# Fitting a minibinder to a DUF4327 family protein

A tryptophan, with its broad double ring, sits on a helix at the binding site of our target, a DUF4327 family protein from Cyanophyceae. Facing it is a 79-residue minibinder, and each step mutates the best design so far. Every structure and outcome here is computed, and none has been confirmed by experiment.

Target sequence: MNQQVVHPMVKLQRQVRSLVDSKMIKPTDSIWKIALLYGDDWAYWKSELLEFEFSMQDPVSDLLAVESWEEDS

Starting binder: SSKDYIRMALNKTKAMIKEVKSYPKDQQKIIIKGMIGFVNDVRAEIEEDAEELGEDYELFMEVADSLLKILKKMLEKLN

The two are predicted to dock like this:
């Protein structure tokens, strides 16, 4: 059984993957597109993305490719 | 920097306003609602950073407020 609490960034990944699946955004779009669609919560997500060294210009596909959000080692 | 982020955020909003019209109407509604939330968040950031922004504060606030008016009008036309 996996952990009961999902890392916040996993929740963002799932939501973004849903947007890609519904074709509202493309994997080649920049993270700016996520910001524009997630505006109500963007301040929180922005701080998390910066902590993981993402740039707003990075493609959505880079966000979706992360397999683990624990920042160790 | 905060100033560079705010300028780019406002510019990206302007670009998306032009792009959103190419989406189906039901998706346009969703996108525009998200953009309104995003611009409100940027506006709050402009207010929080007012001392750092100096002379740019009023310009950025005017642009943000103008974009909000445009977005709200677009949303009304879709209802």
């Amino acid at each position: 059984m996996n952990q009961q609490v999902v890392h916040p960034m996993v929740k963002l990944q799932r939501q973004v993957r849903s947007l890609v699946d519904s074709k509202m955004i493309k994997p080649t779009d920049s993270i700016w597109k996520i910001a524009l669609l997630y505006g109500d919560d963007w301040a929180y997500w922005k701080s998390e993305l910066l902590e993981f060294e993402f740039s707003m210009q990075d493609p959505v596909s880079d966000l979706l490719a992360v397999e683990s959000w624990e920042e160790d080692s | 920097s905060s100033k560079d982020y705010i300028r780019m955020a406002l510019n990206k909003t302007k670009a998306m306003i032009k792009e959103v019209k190419s989406y189906p109407k039901d998706q346009q509604k969703i996108i525009i609602k998200g953009m309104i939330g995003f611009v409100n968040d940027v506006r709050a950031e402009i207010e929080e950073d007012a001392e750092e922004l100096g002379e740019d504060y009023e310009l950025f606030m005017e642009v943000a407020d103008s974009l909000l008016k445009i977005l709200k009008k677009m949303l009304e036309k879709l209802n």

That tryptophan is target W32, and the binder's first helix lies against it. The second helix runs past target M24, L36 and W42.

## Step 1: D41H

Q: Binder D41, in the second helix, rests against target A43. In the model, does D41H tighten or loosen the complex?

A: It tightens the modelled complex greatly and is carried forward. H41 touches target W42 as well as A43, although binder Y5 leaves target M56 and binder E45 loses its salt bridge to target K46. The ring probably suits the tryptophan, and removing a negative charge near target D40 may also help.

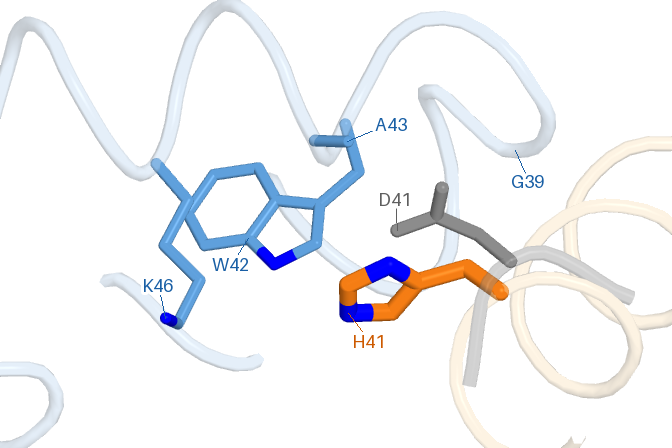
D41H beside target W42 and A43, with the old side chain gray, the new one orange and target residues blue. Only one of the repeated predictions is pictured each time, with dashes for its possible hydrogen bonds; the text counts only contacts that most of the models share.

## Step 2: A9M and G34Y

Q: Binder A9 touches target W32, while binder G34 grazes target L36, L37 and G39. Is the A9M, G34Y variant predicted to bind better?

A: No, it is predicted to be far worse. The model cannot place the binder with confidence. Either larger side chain might crowd the interface, but their effects cannot be separated.

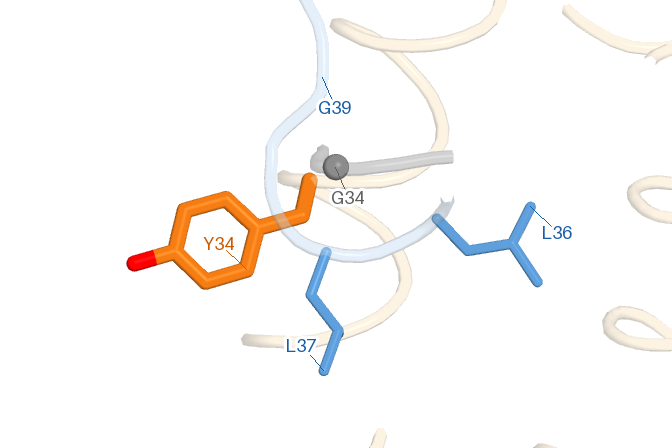
G34Y with target L36, L37 and G39.

## Step 3: Q27E

Q: Binder Q27, in the second helix, lies against target M24 and hydrogen-bonds to the backbone of target S22. Were the binder to carry Q27E, how would it fare?

A: Likely worse than the best design so far. E27 still meets M24, but the hydrogen bond disappears, as does binder I31's contact with M24. A plausible cause is that glutamate lacks glutamine's hydrogen-bond donor.

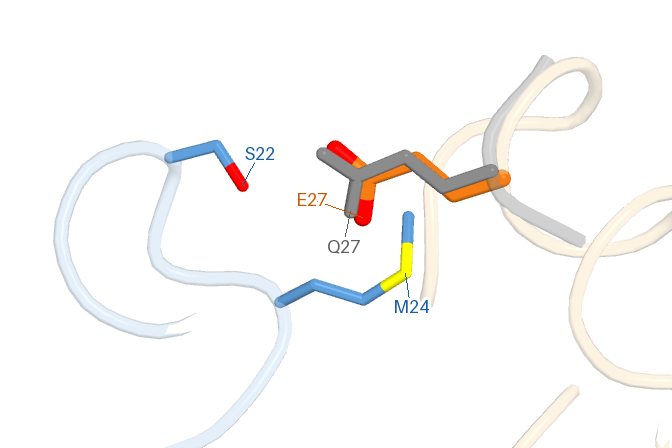
Q27E with target S22 and M24.

## Step 4: H41N

Q: Binder H41 sits against target W42 and A43. Does H41N tighten or loosen the modelled complex?

A: The model loosens it. N41 instead hydrogen-bonds to the backbone of target G39 and D40, and binder E45 regains its salt bridge to target K46. These polar links apparently cannot replace the ring's packing.

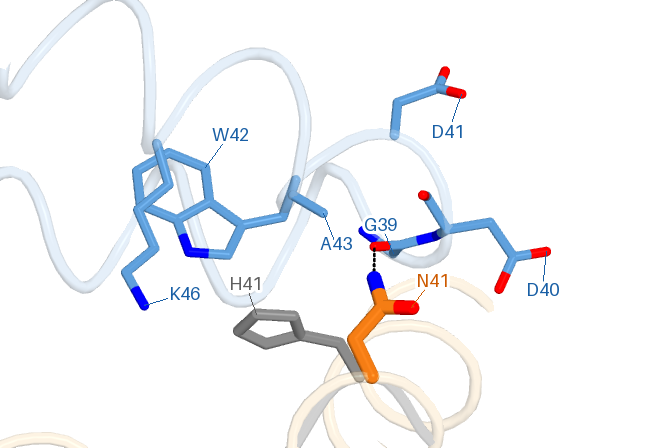
H41N with target G39, D40, W42 and A43.

## Step 5: F38W and E45Y

Q: In the second helix, binder F38 nestles among target W32, A35, L36 and W42, while binder E45 hardly reaches target K46. Is the F38W, E45Y variant predicted to bind better?

A: No, the prediction is much worse. Both new residues keep the same neighbours, but binder M35 stops packing against target L36. The bulkier tryptophan may disturb the fit, though E45Y could contribute.

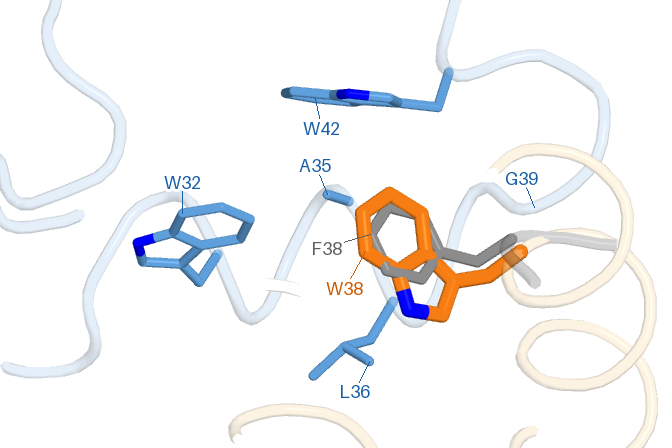
F38W with target W32, A35, L36 and W42.

## Step 6: E19K and F38Y

Q: Binder E19 forms a salt bridge with target K33, and binder F38 occupies the hydrophobic patch by target W32 and W42. How would a binder carrying E19K and F38Y fare?

A: Likely far worse. No reliable arrangement of the complex emerges. Lysine could repel K33, and tyrosine could bury a hydroxyl among nonpolar groups; either or both may be responsible.

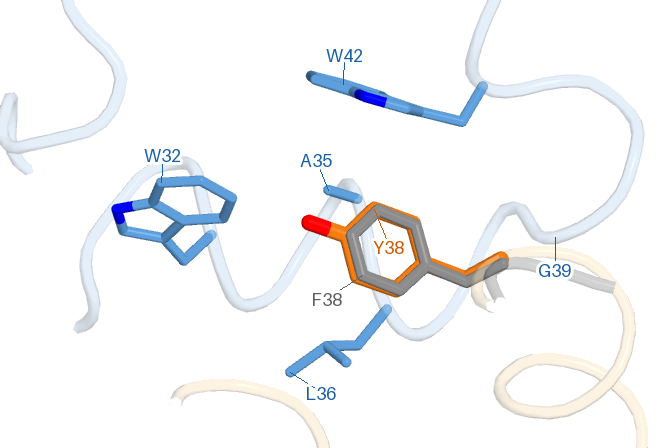
F38Y laid onto the earlier design's pose, with target W32, A35, L36 and W42.

## Step 7: F38V and H41K

Q: Binder F38 and H41 both press their rings against target W42. Do F38V and H41K together tighten or loosen the modelled complex?

A: They loosen it sharply in the model. The binder's placement becomes uncertain, so there are no new contacts to read. Removing both rings plausibly leaves W42 poorly covered.

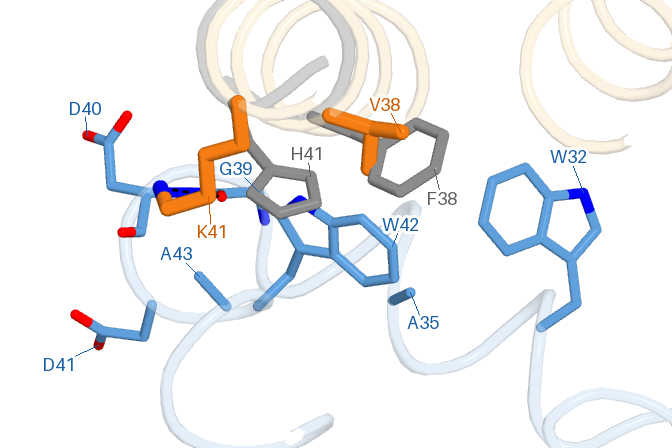
F38V and H41K with target W32, A35, W42 and A43.

## Step 8: Y23H

Q: Binder Y23, in a loop, touches target M24 and hydrogen-bonds to its backbone. Is Y23H predicted to bind better?

A: No, it is predicted to be comparable, and Y23 stays. H23 keeps the packing without the hydrogen bond, which suggests that this bond adds little.

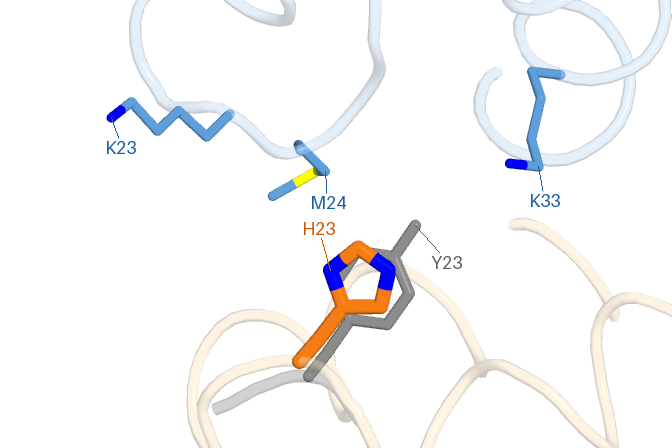
Y23H with target K23, M24 and K33.

## Step 9: G37E

Q: Binder G37, in the second helix, only brushes target G39 and D40. Were the binder to carry G37E, how would it fare?

A: Likely much worse. E37 presses against both loop residues, bringing its negative charge close to that of D40. Repulsion or crowding probably outweighs the restored salt bridge between binder E45 and target K46.

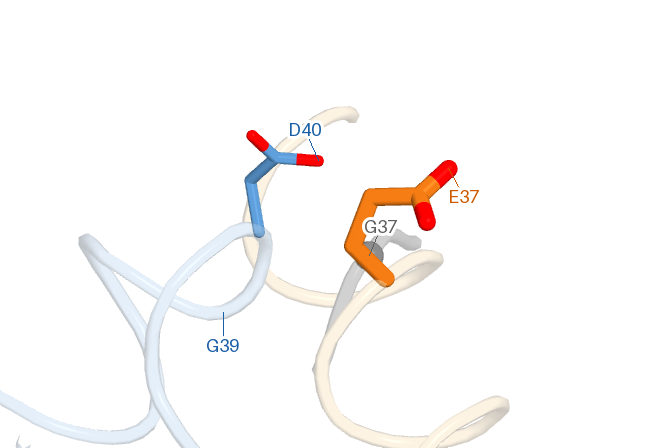
G37E with target G39 and D40.

## Step 10: Q27M and G37H

Q: Binder Q27 engages target S22 and M24, while binder G37 skims target G39 and D40. Do Q27M and G37H tighten or loosen the modelled complex?

A: The predicted complex is far looser. M27 touches M24 without bonding to S22, and H37 lies against G39 and D40. Position 37 may have little room even for an uncharged side chain, but the lost hydrogen bond clouds that reading.

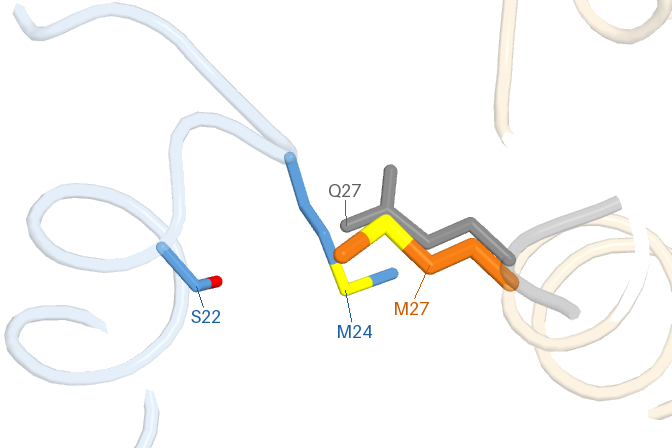
Q27M with target S22 and M24.

## Step 11: Y5D

Q: Binder Y5, in the first helix, leans on target W32 and K46 and hydrogen-bonds to target W42. Is Y5D predicted to bind better?

A: No, it is predicted to be far worse. D5 retains only a faint contact with W32, and binder I30 parts from target M24. Aspartate seems too short and polar to do tyrosine's work.

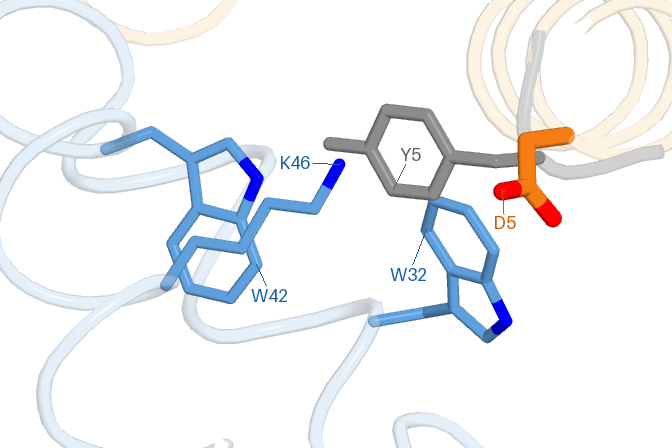
Y5D with target W32, W42 and K46.

## Step 12: F38A

Q: Binder F38 contacts target W32, A35, L36 and W42. How would the binder fare with F38A alone?

A: Likely far worse. The model finds no dependable way to seat it. This single mutation isolates position 38 and suggests that the phenyl ring anchors the interface, filling space that a methyl group cannot.

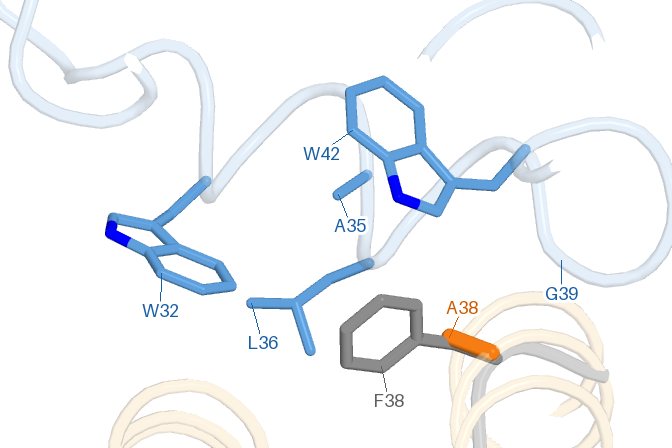
F38A laid onto the earlier design's pose, with target W32, A35, L36 and W42.

## Step 13: M8Q and Y23Q

Q: Binder M8 rests on target W32, and binder Y23 on target M24. Do M8Q and Y23Q tighten or loosen the modelled complex?

A: In the model, they loosen it greatly. Q8 keeps W32 and hydrogen-bonds to target Q57, and binder Y5 regains target M56. However, Q23 has no stable partner, and binder Q27 and I30 stop packing against M24. Uncovering that methionine may be the cost, though neither mutation is tested alone.

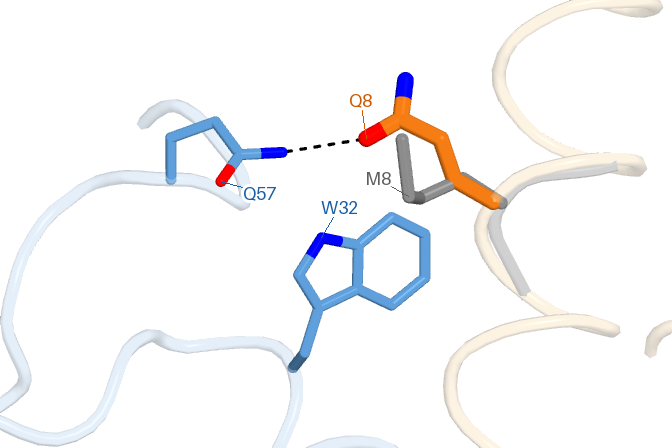
M8Q with target W32 and Q57.

## Step 14: Q27I

Q: Binder Q27 bonds to the backbone of target S22 and touches target M24. Is Q27I predicted to bind better?

A: No, it is predicted to be worse. I27 scarcely reaches M24, and its side chain cannot hydrogen-bond. Glutamate, methionine and isoleucine all lose the S22 bond, which supports a role for glutamine's amide.

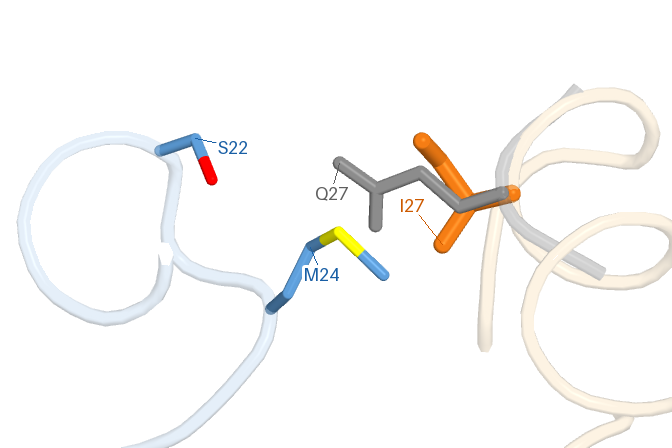
Q27I with target S22 and M24.

## Step 15: H41P

Q: Binder H41 meets target W42 and A43. Were the binder to carry H41P, how would it fare?

A: Likely worse. P41 makes no lasting contact with the target, and proline can also strain a helix. As with aspartate and asparagine, missing the packing against W42 is a probable cause.

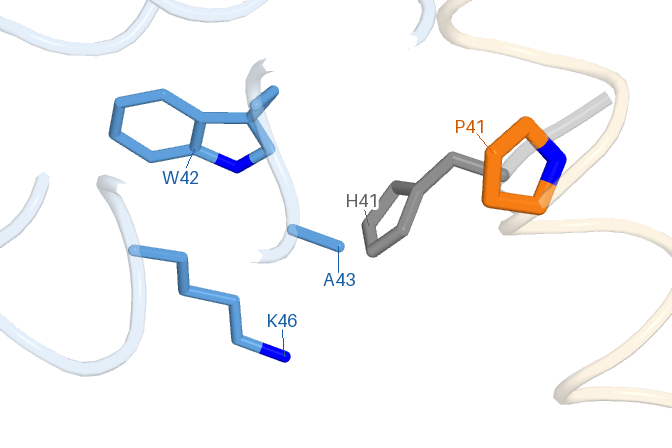
H41P with target W42, A43 and K46.

## Step 16: A9G and K12Q

Q: Binder A9 and K12, in the first helix, both lie against target W32. Do A9G and K12Q tighten or loosen the modelled complex?

A: They tighten it in the model, and both are carried forward. G9 only grazes W32, Q12 stays against it, and binder Y5 regains target M56. Less bulk might let the helix settle, or losing a positive charge might help near target K33. Neither mutation can take the credit alone.

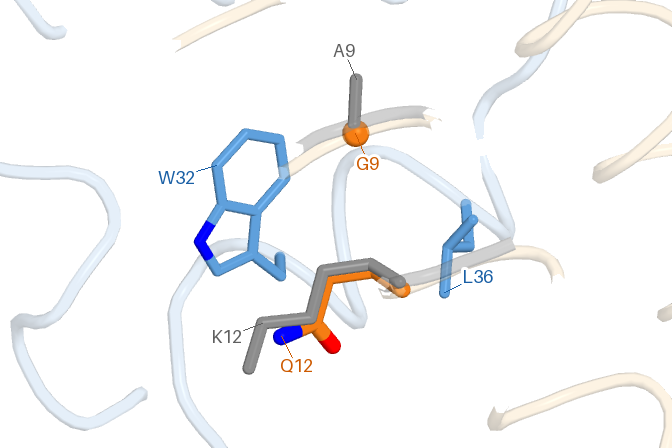
A9G and K12Q with target W32 and L36.

## Step 17: Q12W

Q: Binder Q12 rests against target W32. Is Q12W predicted to bind better?

A: No, it is predicted to be worse, so Q12 stays. W12 keeps W32 and also reaches target L36, so the contacts do not explain the decline.

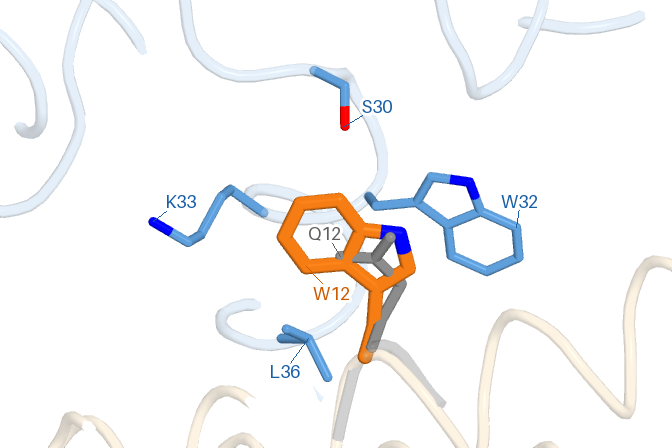
Q12W with target W32, K33 and L36.

## What this target wants

The best design overall carries A9G, K12Q and D41H, and is predicted to bind far better than the starting binder.

Final binder: SSKDYIRMGLNQTKAMIKEVKSYPKDQQKIIIKGMIGFVNHVRAEIEEDAEELGEDYELFMEVADSLLKILKKMLEKLN

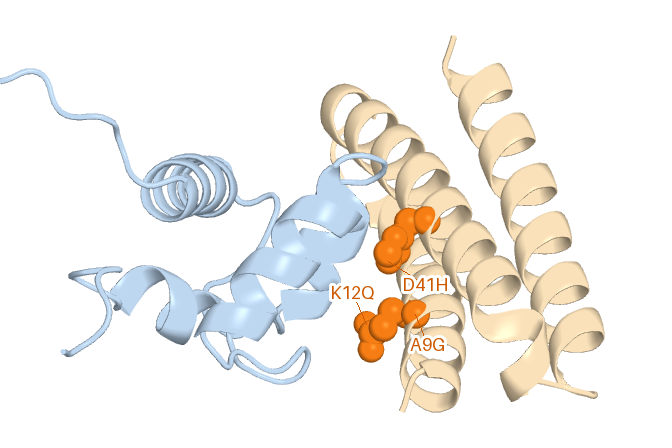
The final complex, with the target pale blue, the binder pale orange and side chains that differ from the start as orange spheres.

The predictions favor rings around target W32 and W42: phenylalanine at binder position 38, tyrosine at 5 and histidine at 41. Beside W32, they also favor glycine at 9 paired with glutamine at 12. Near target M24, they prefer glutamine at 27, which bonds to the backbone of target S22, and accept tyrosine or histidine at 23.

Binder M8, M16, I30, I31 and M35 supply further hydrophobic packing, and binder E19 pairs with target K33, though none is tested alone.

The predictions argue against shrinking F38, putting aspartate at 5, putting glutamate at 37 near target D40, or placing tryptophan at 12. Less certainly, since those mutations come in pairs, they disfavor larger rings at 38 and added bulk at 9, 34 or 37.